User: The target is a putative lipoprotein from Clostridium.

Target sequence: MKNLKRNLAICMSLLMIPLMLMGCKPKVGPDETAKSLVEFAIKGDQSGVSKIGVSQSEINNAVKAEKDEFLKEIKSTFTTSGLNVTDAQVNEIYKAVMEDFKKVTVTTQIGSQNDKTAEVKLKSTYVDLEAISMKAANNAIAQFENSGITDEKELKTKLTDAFVKNLITELKNAKPSEAKEKTFKFVVKDKVWLPENESQFFSDVAKLVSGQK

Starting minibinder: GAKVYFPEDGAELIDIAERKAREEDDYEFTPAELFMLLVARFFRDFFRKLFRLLRWARSWMFGPPD

In silico complex, binder last:
Amino acid sequence: MKNLKRNLAICMSLLMIPLMLMGCKPKVGPDETAKSLVEFAIKGDQSGVSKIGVSQSEINNAVKAEKDEFLKEIKSTFTTSGLNVTDAQVNEIYKAVMEDFKKVTVTTQIGSQNDKTAEVKLKSTYVDLEAISMKAANNAIAQFENSGITDEKELKTKLTDAFVKNLITELKNAKPSEAKEKTFKFVVKDKVWLPENESQFFSDVAKLVSGQK
Amino acid sequence: GAKVYFPEDGAELIDIAERKAREEDDYEFTPAELFMLLVARFFRDFFRKLFRLLRWARSWMFGPPD
Repeated sequence: MKNLKRNLAICMSLLMIPLMLMGCKPKVGPDETAKSLVEFAIKGDQSGVSKIGVSQSEINNAVKAEKDEFLKEIKSTFTTSGLNVTDAQVNEIYKAVMEDFKKVTVTTQIGSQNDKTAEVKLKSTYVDLEAISMKAANNAIAQFENSGITDEKELKTKLTDAFVKNLITELKNAKPSEAKEKTFKFVVKDKVWLPENESQFFSDVAKLVSGQK
Repeated sequence: GAKVYFPEDGAELIDIAERKAREEDDYEFTPAELFMLLVARFFRDFFRKLFRLLRWARSWMFGPPD
């Protein structure tokens, strides 16, 4: 009796391994994965990623770390260019950009699929960050055209402050442009649909939602 | 007075400025041109910085690659 019960438990365990392998398909389709990745990354929308099982504490830590890195990079870009900005100005720019990304509409559709690969068509409206920023800069230049300011440091400071103020205003008033689309290849990795080239996927999504060429 | 207005396409602006620098010895950029070039270069690099942030978010959503 003891040996029979132990042998049956061992056999059932061995049988479970092949059944797990044969029955393990991704829980979410590649189109739903694509939408969940984009919605989380650009909007912080966690509704799609909850189906994947990521803990709330891991999500909160990642969001904070990404925000801190983004703020640092906005500031470093200005300071590397010789433009002095405050942490408050950098934070206002960050918030305005993130609010703009919440305005975009993202949809996904499967174009083709087999058990291991898929093509996903991603369609998204966008906020043209470059055009908005260049407009804000043009307006700042116009504000001080013929001002009589000859000191380069004083002019840089005034242009920078006017640019940031104009940029915040334009970002807050921005409306999404008509949708663009791009098709991405997805593959099954470790029982999850993921972009075949994750780095290129996120690079192309960033261009798509921000109007980059 | 005359209005100064730069293209809203930052890549075009950078391209124009680089051609002027190559074709005209001693060309001196005005403060307005320098400021617009700084803004254009800022947004030329923007998607790379955004891409780094999105890559990091992927790592913990699905676990490290190994």

Reply: The structures and binding changes discussed here are all computational predictions, not measurements.

User: Would glycine in place of the binder's Ala11, with arginine in place of Ala40, tighten or loosen its grip?

Reply: Loosen it, the prediction says. Ala11 grazes the target's Glu130, and Ala40 rests on the target's Met134. The mutant has no reliable pose, but a long, charged arginine may fit poorly against methionine.

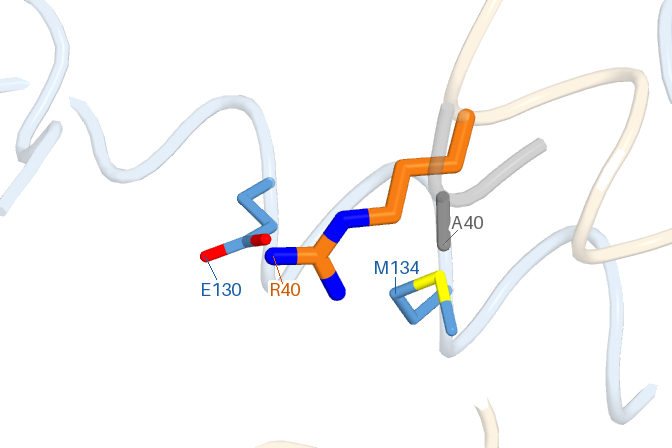
Arginine (orange) in place of Ala40 (gray), overlaid on the parent's pose, with target Glu130 and Met134 (blue). These views use one predicted model apiece and draw its polar contacts as dashes; the text follows the consensus of the predictions, so the two can differ.

User: Tell me plainly whether threonine in place of Met36, with asparagine in place of Phe51, helps or harms binding.

Reply: It is predicted to harm. Met36 covers target Met134, Ala137, Asn138 and Ile141, while Phe51 meets target Ser199 and Ser203. Shorter, polar replacements may bury less surface, though their placement is uncertain.

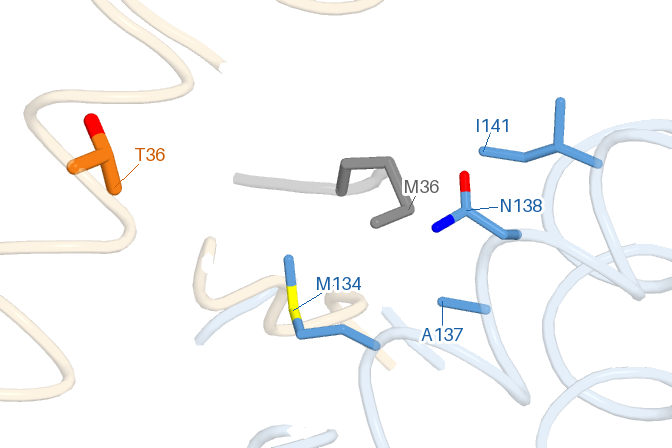
Threonine in place of Met36, overlaid on the parent's pose, with target Met134, Ala137, Asn138 and Ile141.

User: I'm thinking about arginine in place of Phe6 and leucine in place of Pro7. Worth it?

Reply: Probably not; binding is predicted to fall. Phe6 touches target Ile141 and makes a backbone hydrogen bond to target Asn138, while Pro7 brushes target Met134. Without a dependable mutant structure, the cause stays open.

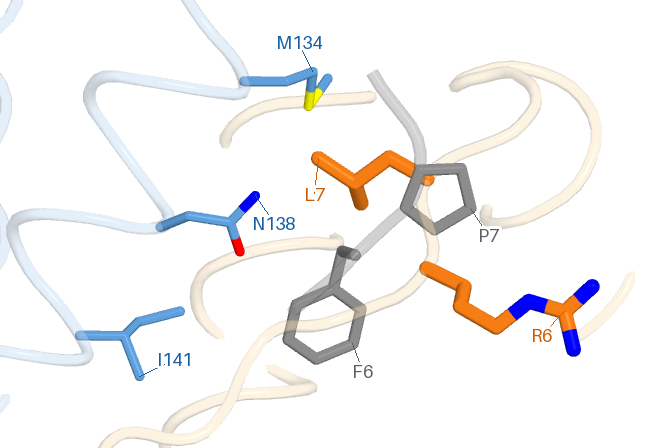
Arginine and leucine in place of Phe6 and Pro7, with target Met134, Asn138 and Ile141.

User: Evaluate how isoleucine in place of Glu8 and tyrosine in place of Trp56 affect affinity.

Reply: No discernible effect is predicted, so neither is kept. Ile8 retains target Met134 and adds Ala131, while Tyr56 retains target Ala65 and loses Ala62. These changes may cancel.

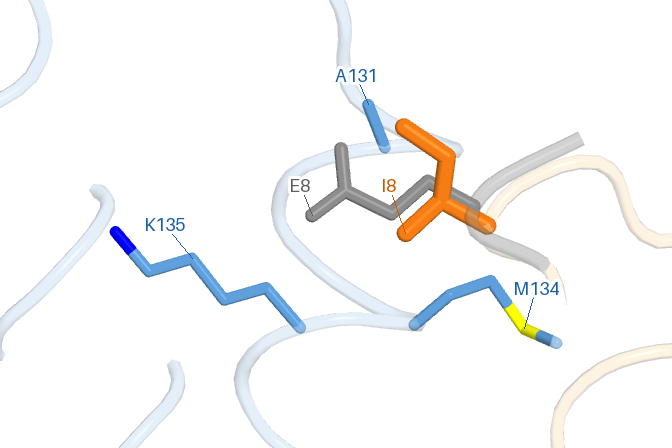
Isoleucine in place of Glu8, with target Ala131, Met134 and Lys135.

User: Would histidine in place of Tyr5 and alanine in place of Gly10 tighten or loosen the grip?

Reply: Likely neither, by the prediction, so the starting design remains the parent sequence. Tyr5 lies against target Asn138, and Gly10 makes a backbone hydrogen bond to target Glu130. The mutant's pose is too uncertain to show whether these contacts survive.

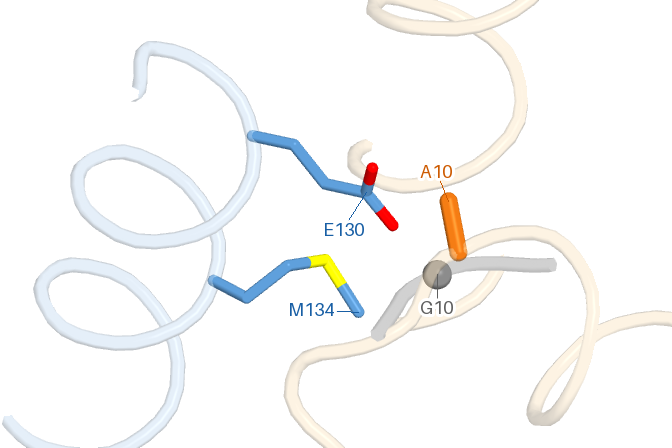
Alanine in place of Gly10, with target Glu130 and Met134.

User: Does asparagine in place of Phe35, with threonine in place of Trp60, help or harm?

Reply: It harms predicted binding. Phe35 sits among target residues including Leu83, Ile141, Leu159 and Phe163, and Trp60 covers a target patch around Phe40 and Val54. No clear pose emerges, but small polar groups probably cover such greasy surfaces poorly.

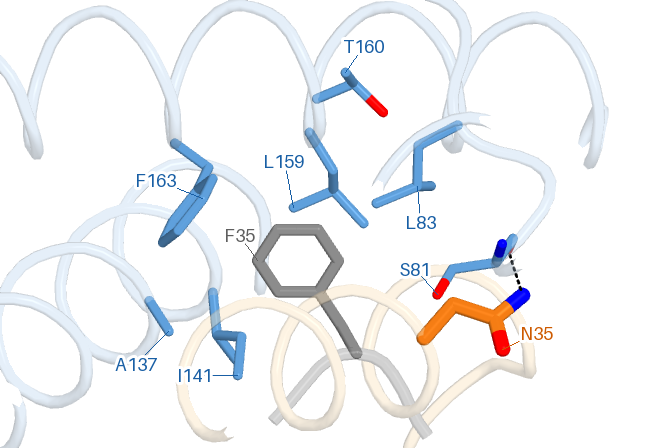
Asparagine in place of Phe35, with target Leu83, Ile141, Leu159 and Phe163.

User: Is histidine in place of Leu38, with proline in place of Phe51, worth it?

Reply: Probably, yes. A large gain is predicted, and this becomes the parent sequence. Leu38 simply rests on target Ser81 and Leu83, whereas His38 hydrogen-bonds to Ser81's backbone and touches target Gly82 and Leu83. Pro51 keeps target Ser203 and trades Ser199 for Ala206. Histidine may satisfy an exposed backbone group, and proline, though it usually strains helices, may fit compactly here. Neither can be credited alone.

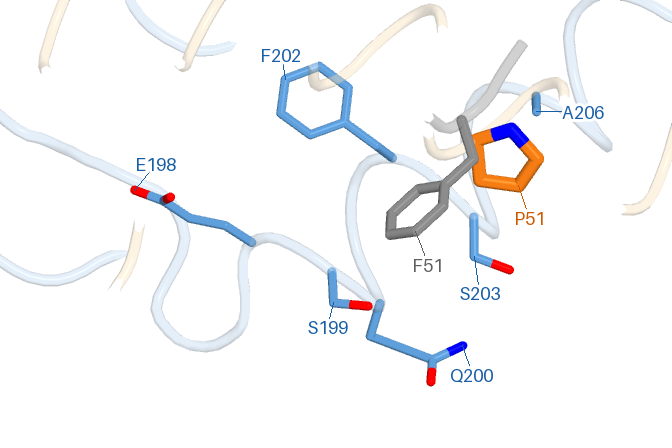
Proline in place of Phe51, with target Ser199, Phe202, Ser203 and Ala206.

User: Evaluate glutamate in place of Phe46 together with leucine in place of Met61.

Reply: Predicted affinity decreases sharply. Phe46 contacts target Phe70 and Ile74, and Met61 contacts target Phe40, Val49 and Val54. Burying glutamate's charge is a plausible cost, though the mutant cannot be placed reliably.

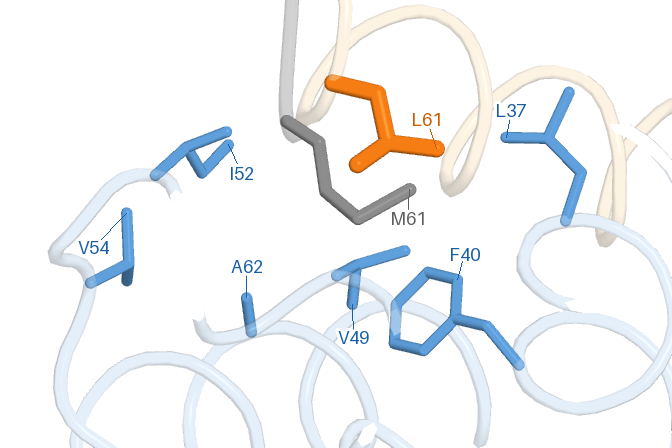
Leucine in place of Met61, with target Phe40, Val49 and Val54.

User: Would aspartate in place of Glu8 and phenylalanine in place of Met61 tighten or loosen the hold?

Reply: Loosen it, as modelled. The shorter Asp8 only skims target Met134, where Glu8 packs. Phe61 keeps target Val49 and gains Leu37 but gives up Phe40 and Val54. Either loss of packing could matter.

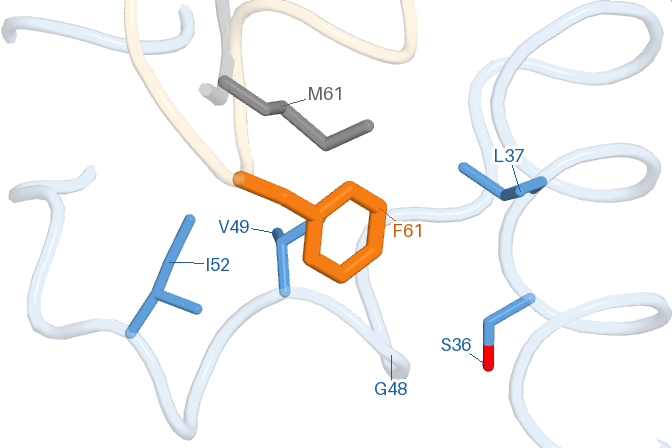
Phenylalanine in place of Met61, the parent overlaid on the new pose, with target Leu37, Val49 and Ile52.

User: Tell me whether glycine in place of Ala32, with glutamine in place of Phe43, helps or harms.

Reply: Neither, really; predicted binding is similar, and the parent stays. Gly32 nearly loses alanine's contact with target Ile141. Phe43 leans on target Ser133, whereas Gln43 hydrogen-bonds to it and reaches target Glu130 and Met134, perhaps compensating.

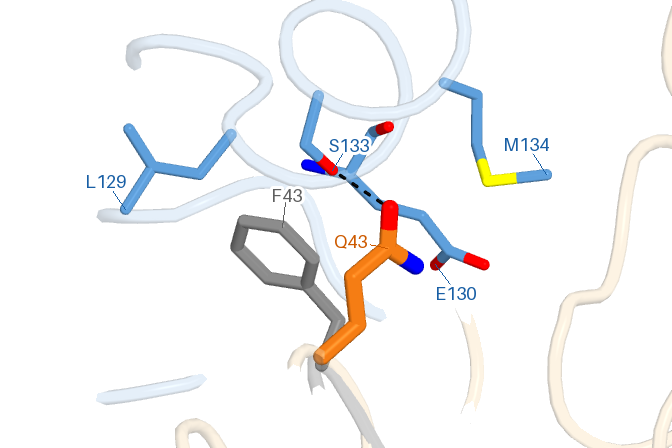
Glutamine in place of Phe43, with target Glu130, Ser133 and Met134.

User: How about leucine in place of both Ala2 and Val39? Worth it?

Reply: Probably not; a steep fall in binding is predicted. Ala2 hardly reaches target Glu145, but Val39 nestles against target Met134, Ala137 and Phe163. Leucine may crowd that site, an inference with no trustworthy pose behind it.

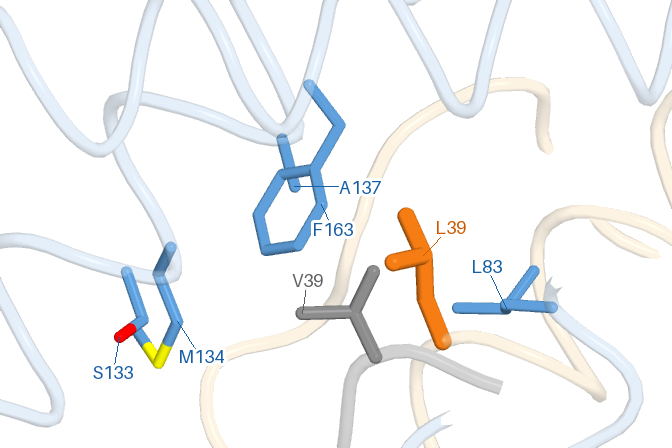
Leucine in place of Val39, with target Met134, Ala137 and Phe163.

User: Evaluate leucine in place of Arg58 with tyrosine in place of Met61.

Reply: Computed affinity increases, and both mutations join the parent sequence. Leu58 gives up arginine's salt bridge to target Glu198, keeps target Phe202 and adds Leu37 and Pro195. Tyr61 leaves methionine's patch to lie on target Leu194 and hydrogen-bond to target Asp190. Together, the new packing and bond may outweigh the lost charge pair.

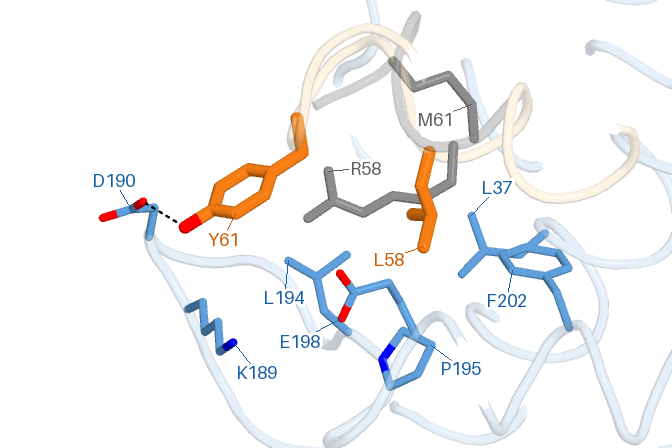
Leucine and tyrosine in place of Arg58 and Met61, the parent overlaid on the new pose, with target Leu37, Asp190, Leu194 and Glu198.

User: Would tyrosine in place of Phe6 and tryptophan in place of His38 tighten or loosen the grip?

Reply: Loosen it greatly, in the prediction. Tyr6 preserves phenylalanine's contacts. Trp38 reaches target Phe78 and Phe163 and still hydrogen-bonds to target Ser81, though no longer to its backbone. The binder's Phe35 also loses target Leu83, so the bulkier ring may disturb neighboring packing.

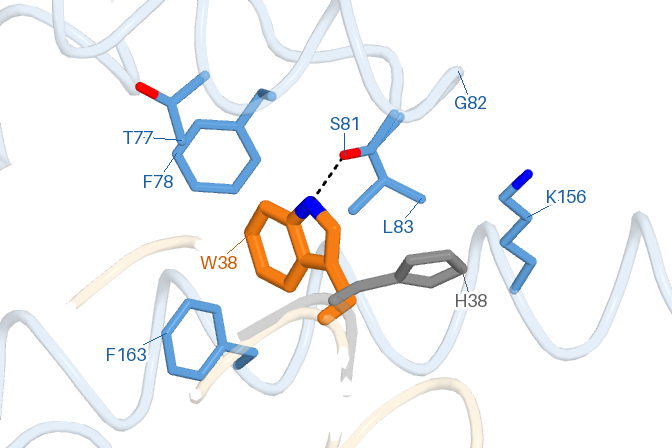
Tryptophan in place of His38, with target Phe78, Ser81, Leu83 and Phe163.

User: Plainly, does glutamine in place of Phe35, with isoleucine in place of Phe46, help or harm?

Reply: It is expected to harm binding badly. One ring leaves the target's pocket around Leu159 and Phe163, and the other leaves target Phe70 and Ile74. The pose is unresolved, but lost aromatic packing is a reasonable suspect.

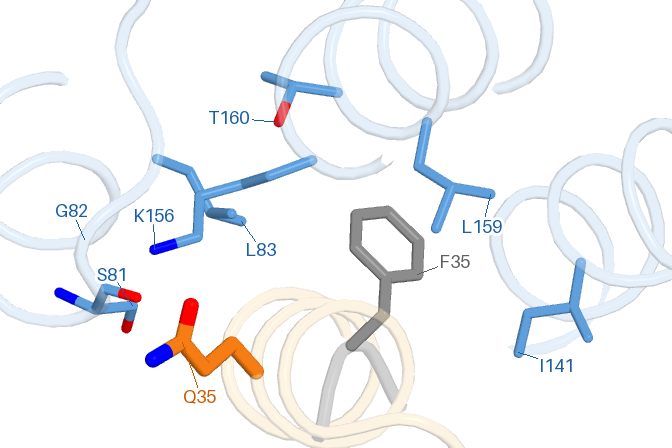
Glutamine in place of Phe35, with target Leu83, Ile141, Leu159 and Thr160.

User: I'm considering glutamate in place of Arg52 and glycine in place of Arg55. Worth it?

Reply: Probably not; predicted binding drops a long way. Arg52 forms a salt bridge with target Glu69, while Arg55 lies along target Glu198 and Phe202 and hydrogen-bonds to Ser199. Glutamate could repel this acidic surface and glycine could weaken the helix, though no firm pose confirms either.

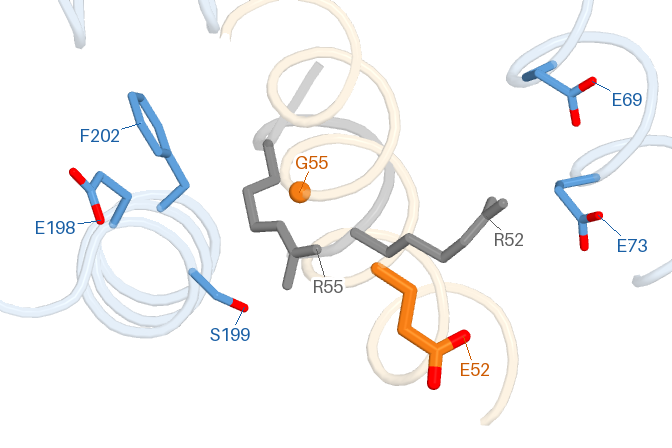
Glutamate and glycine in place of Arg52 and Arg55, with target Glu69, Glu73, Glu198, Ser199 and Phe202.

User: Evaluate glycine in place of Ala32 with isoleucine in place of Phe43.

Reply: There is no discernible effect on modelled affinity, so neither is kept. Ile43 adds target Glu130 and Met134 to the existing Ser133 contact, while Gly32 again mostly lets go of target Ile141, possibly an even trade.

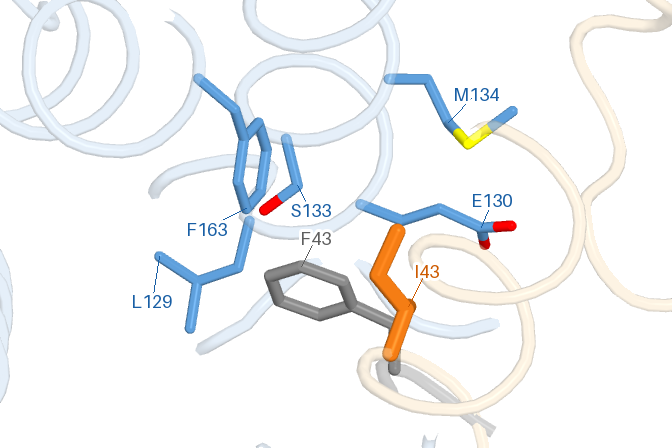
Isoleucine in place of Phe43, with target Glu130, Ser133 and Met134.

User: Would threonine in place of Phe6 and leucine in place of Phe43 tighten or loosen the hold?

Reply: Tighten it considerably, by the prediction, making this the parent sequence. Leu43 touches target Met134 as well as Ser133. Thr6 loses phenylalanine's contacts with target Asn138 and Ile141, but the pose shifts: the binder's Tyr5 takes over the backbone bond to Asn138, and its Ala2 gains one to target Glu145. Target Glu130 loses its bond to the binder's Gly10, but also its like-charge encounter with the binder's Asp9. The gain may come from this resettling rather than either side chain alone.

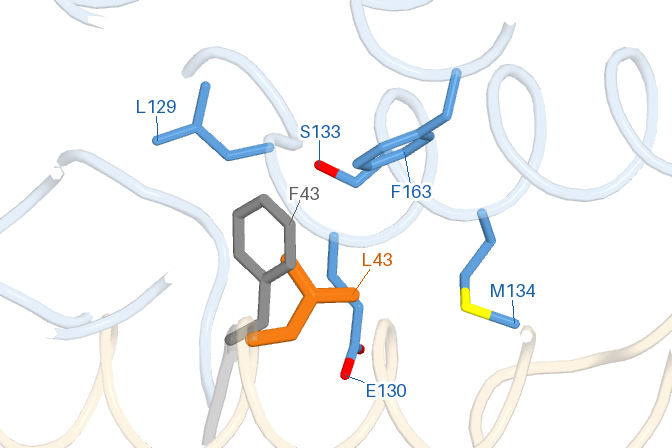
Leucine in place of Phe43, with target Glu130, Ser133 and Met134.

User: Tell me whether histidine in place of Ala2, with phenylalanine in place of Leu54, helps or harms.

Reply: Neither, really, as computed, so the parent stays. His2, like Ala2, hydrogen-bonds to target Glu145. Phe54 keeps leucine's contacts with target Ala41, Phe202 and Ala206 and adds Ile42, Phe70, Phe101 and Val209. The contacts do not explain why this extra packing brings no gain.

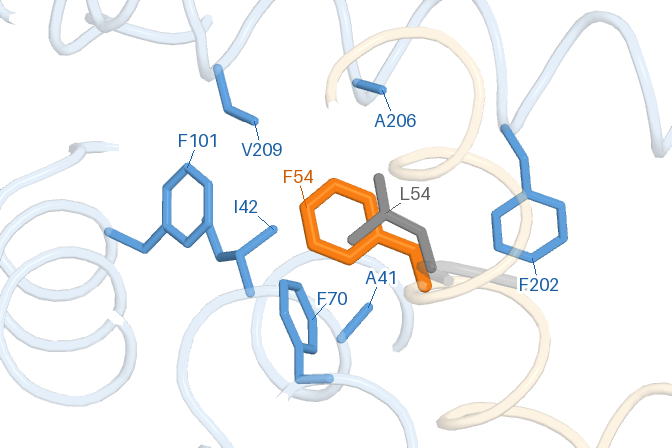
Phenylalanine in place of Leu54, with target Ala41, Ile42, Phe70, Phe101 and Val209.

User: Which design ranks best overall?

Reply: The one carrying Thr6, His38, Leu43, Pro51, Leu58 and Tyr61. It has a confidently modelled interface and is predicted to bind far better than the start.

Its sequence: GAKVYTPEDGAELIDIAERKAREEDDYEFTPAELFMLHVARFLRDFFRKLPRLLRWALSWYFGPPD

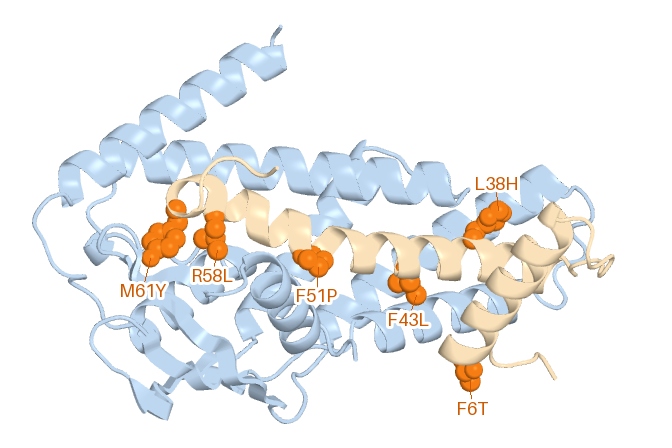
The final complex, target pale blue and binder pale orange, with side chains that differ from the start as orange spheres.

User: What does this target want from a binder?

Reply: The predictions favor a long helix with a hydrophobic face. The binder's Phe35, Met36 and compact Val39 cover the target around Ala137, Ile141 and Phe163, and its Phe46 meets target Phe70. Farther along, its Leu54, Leu58, Trp60 and Tyr61 cover the target around Leu37, Phe40, Leu194 and Phe202.

They also favor polar groups with partners: His38 and Tyr61 bond to the target's backbone at Ser81 and Trp193 in the best design, and Arg55 pairs with target Glu198. Proline at binder position 51 is favored alongside His38, and leucine at 43 alongside Thr6.

Because the mutations come in pairs, individual blame is tentative. Still, the predictions argue against polar replacements for Phe35 or Met36, losing the ring at 46, extra bulk at 38 to 40, and removing the arginines at 52 and 55 together.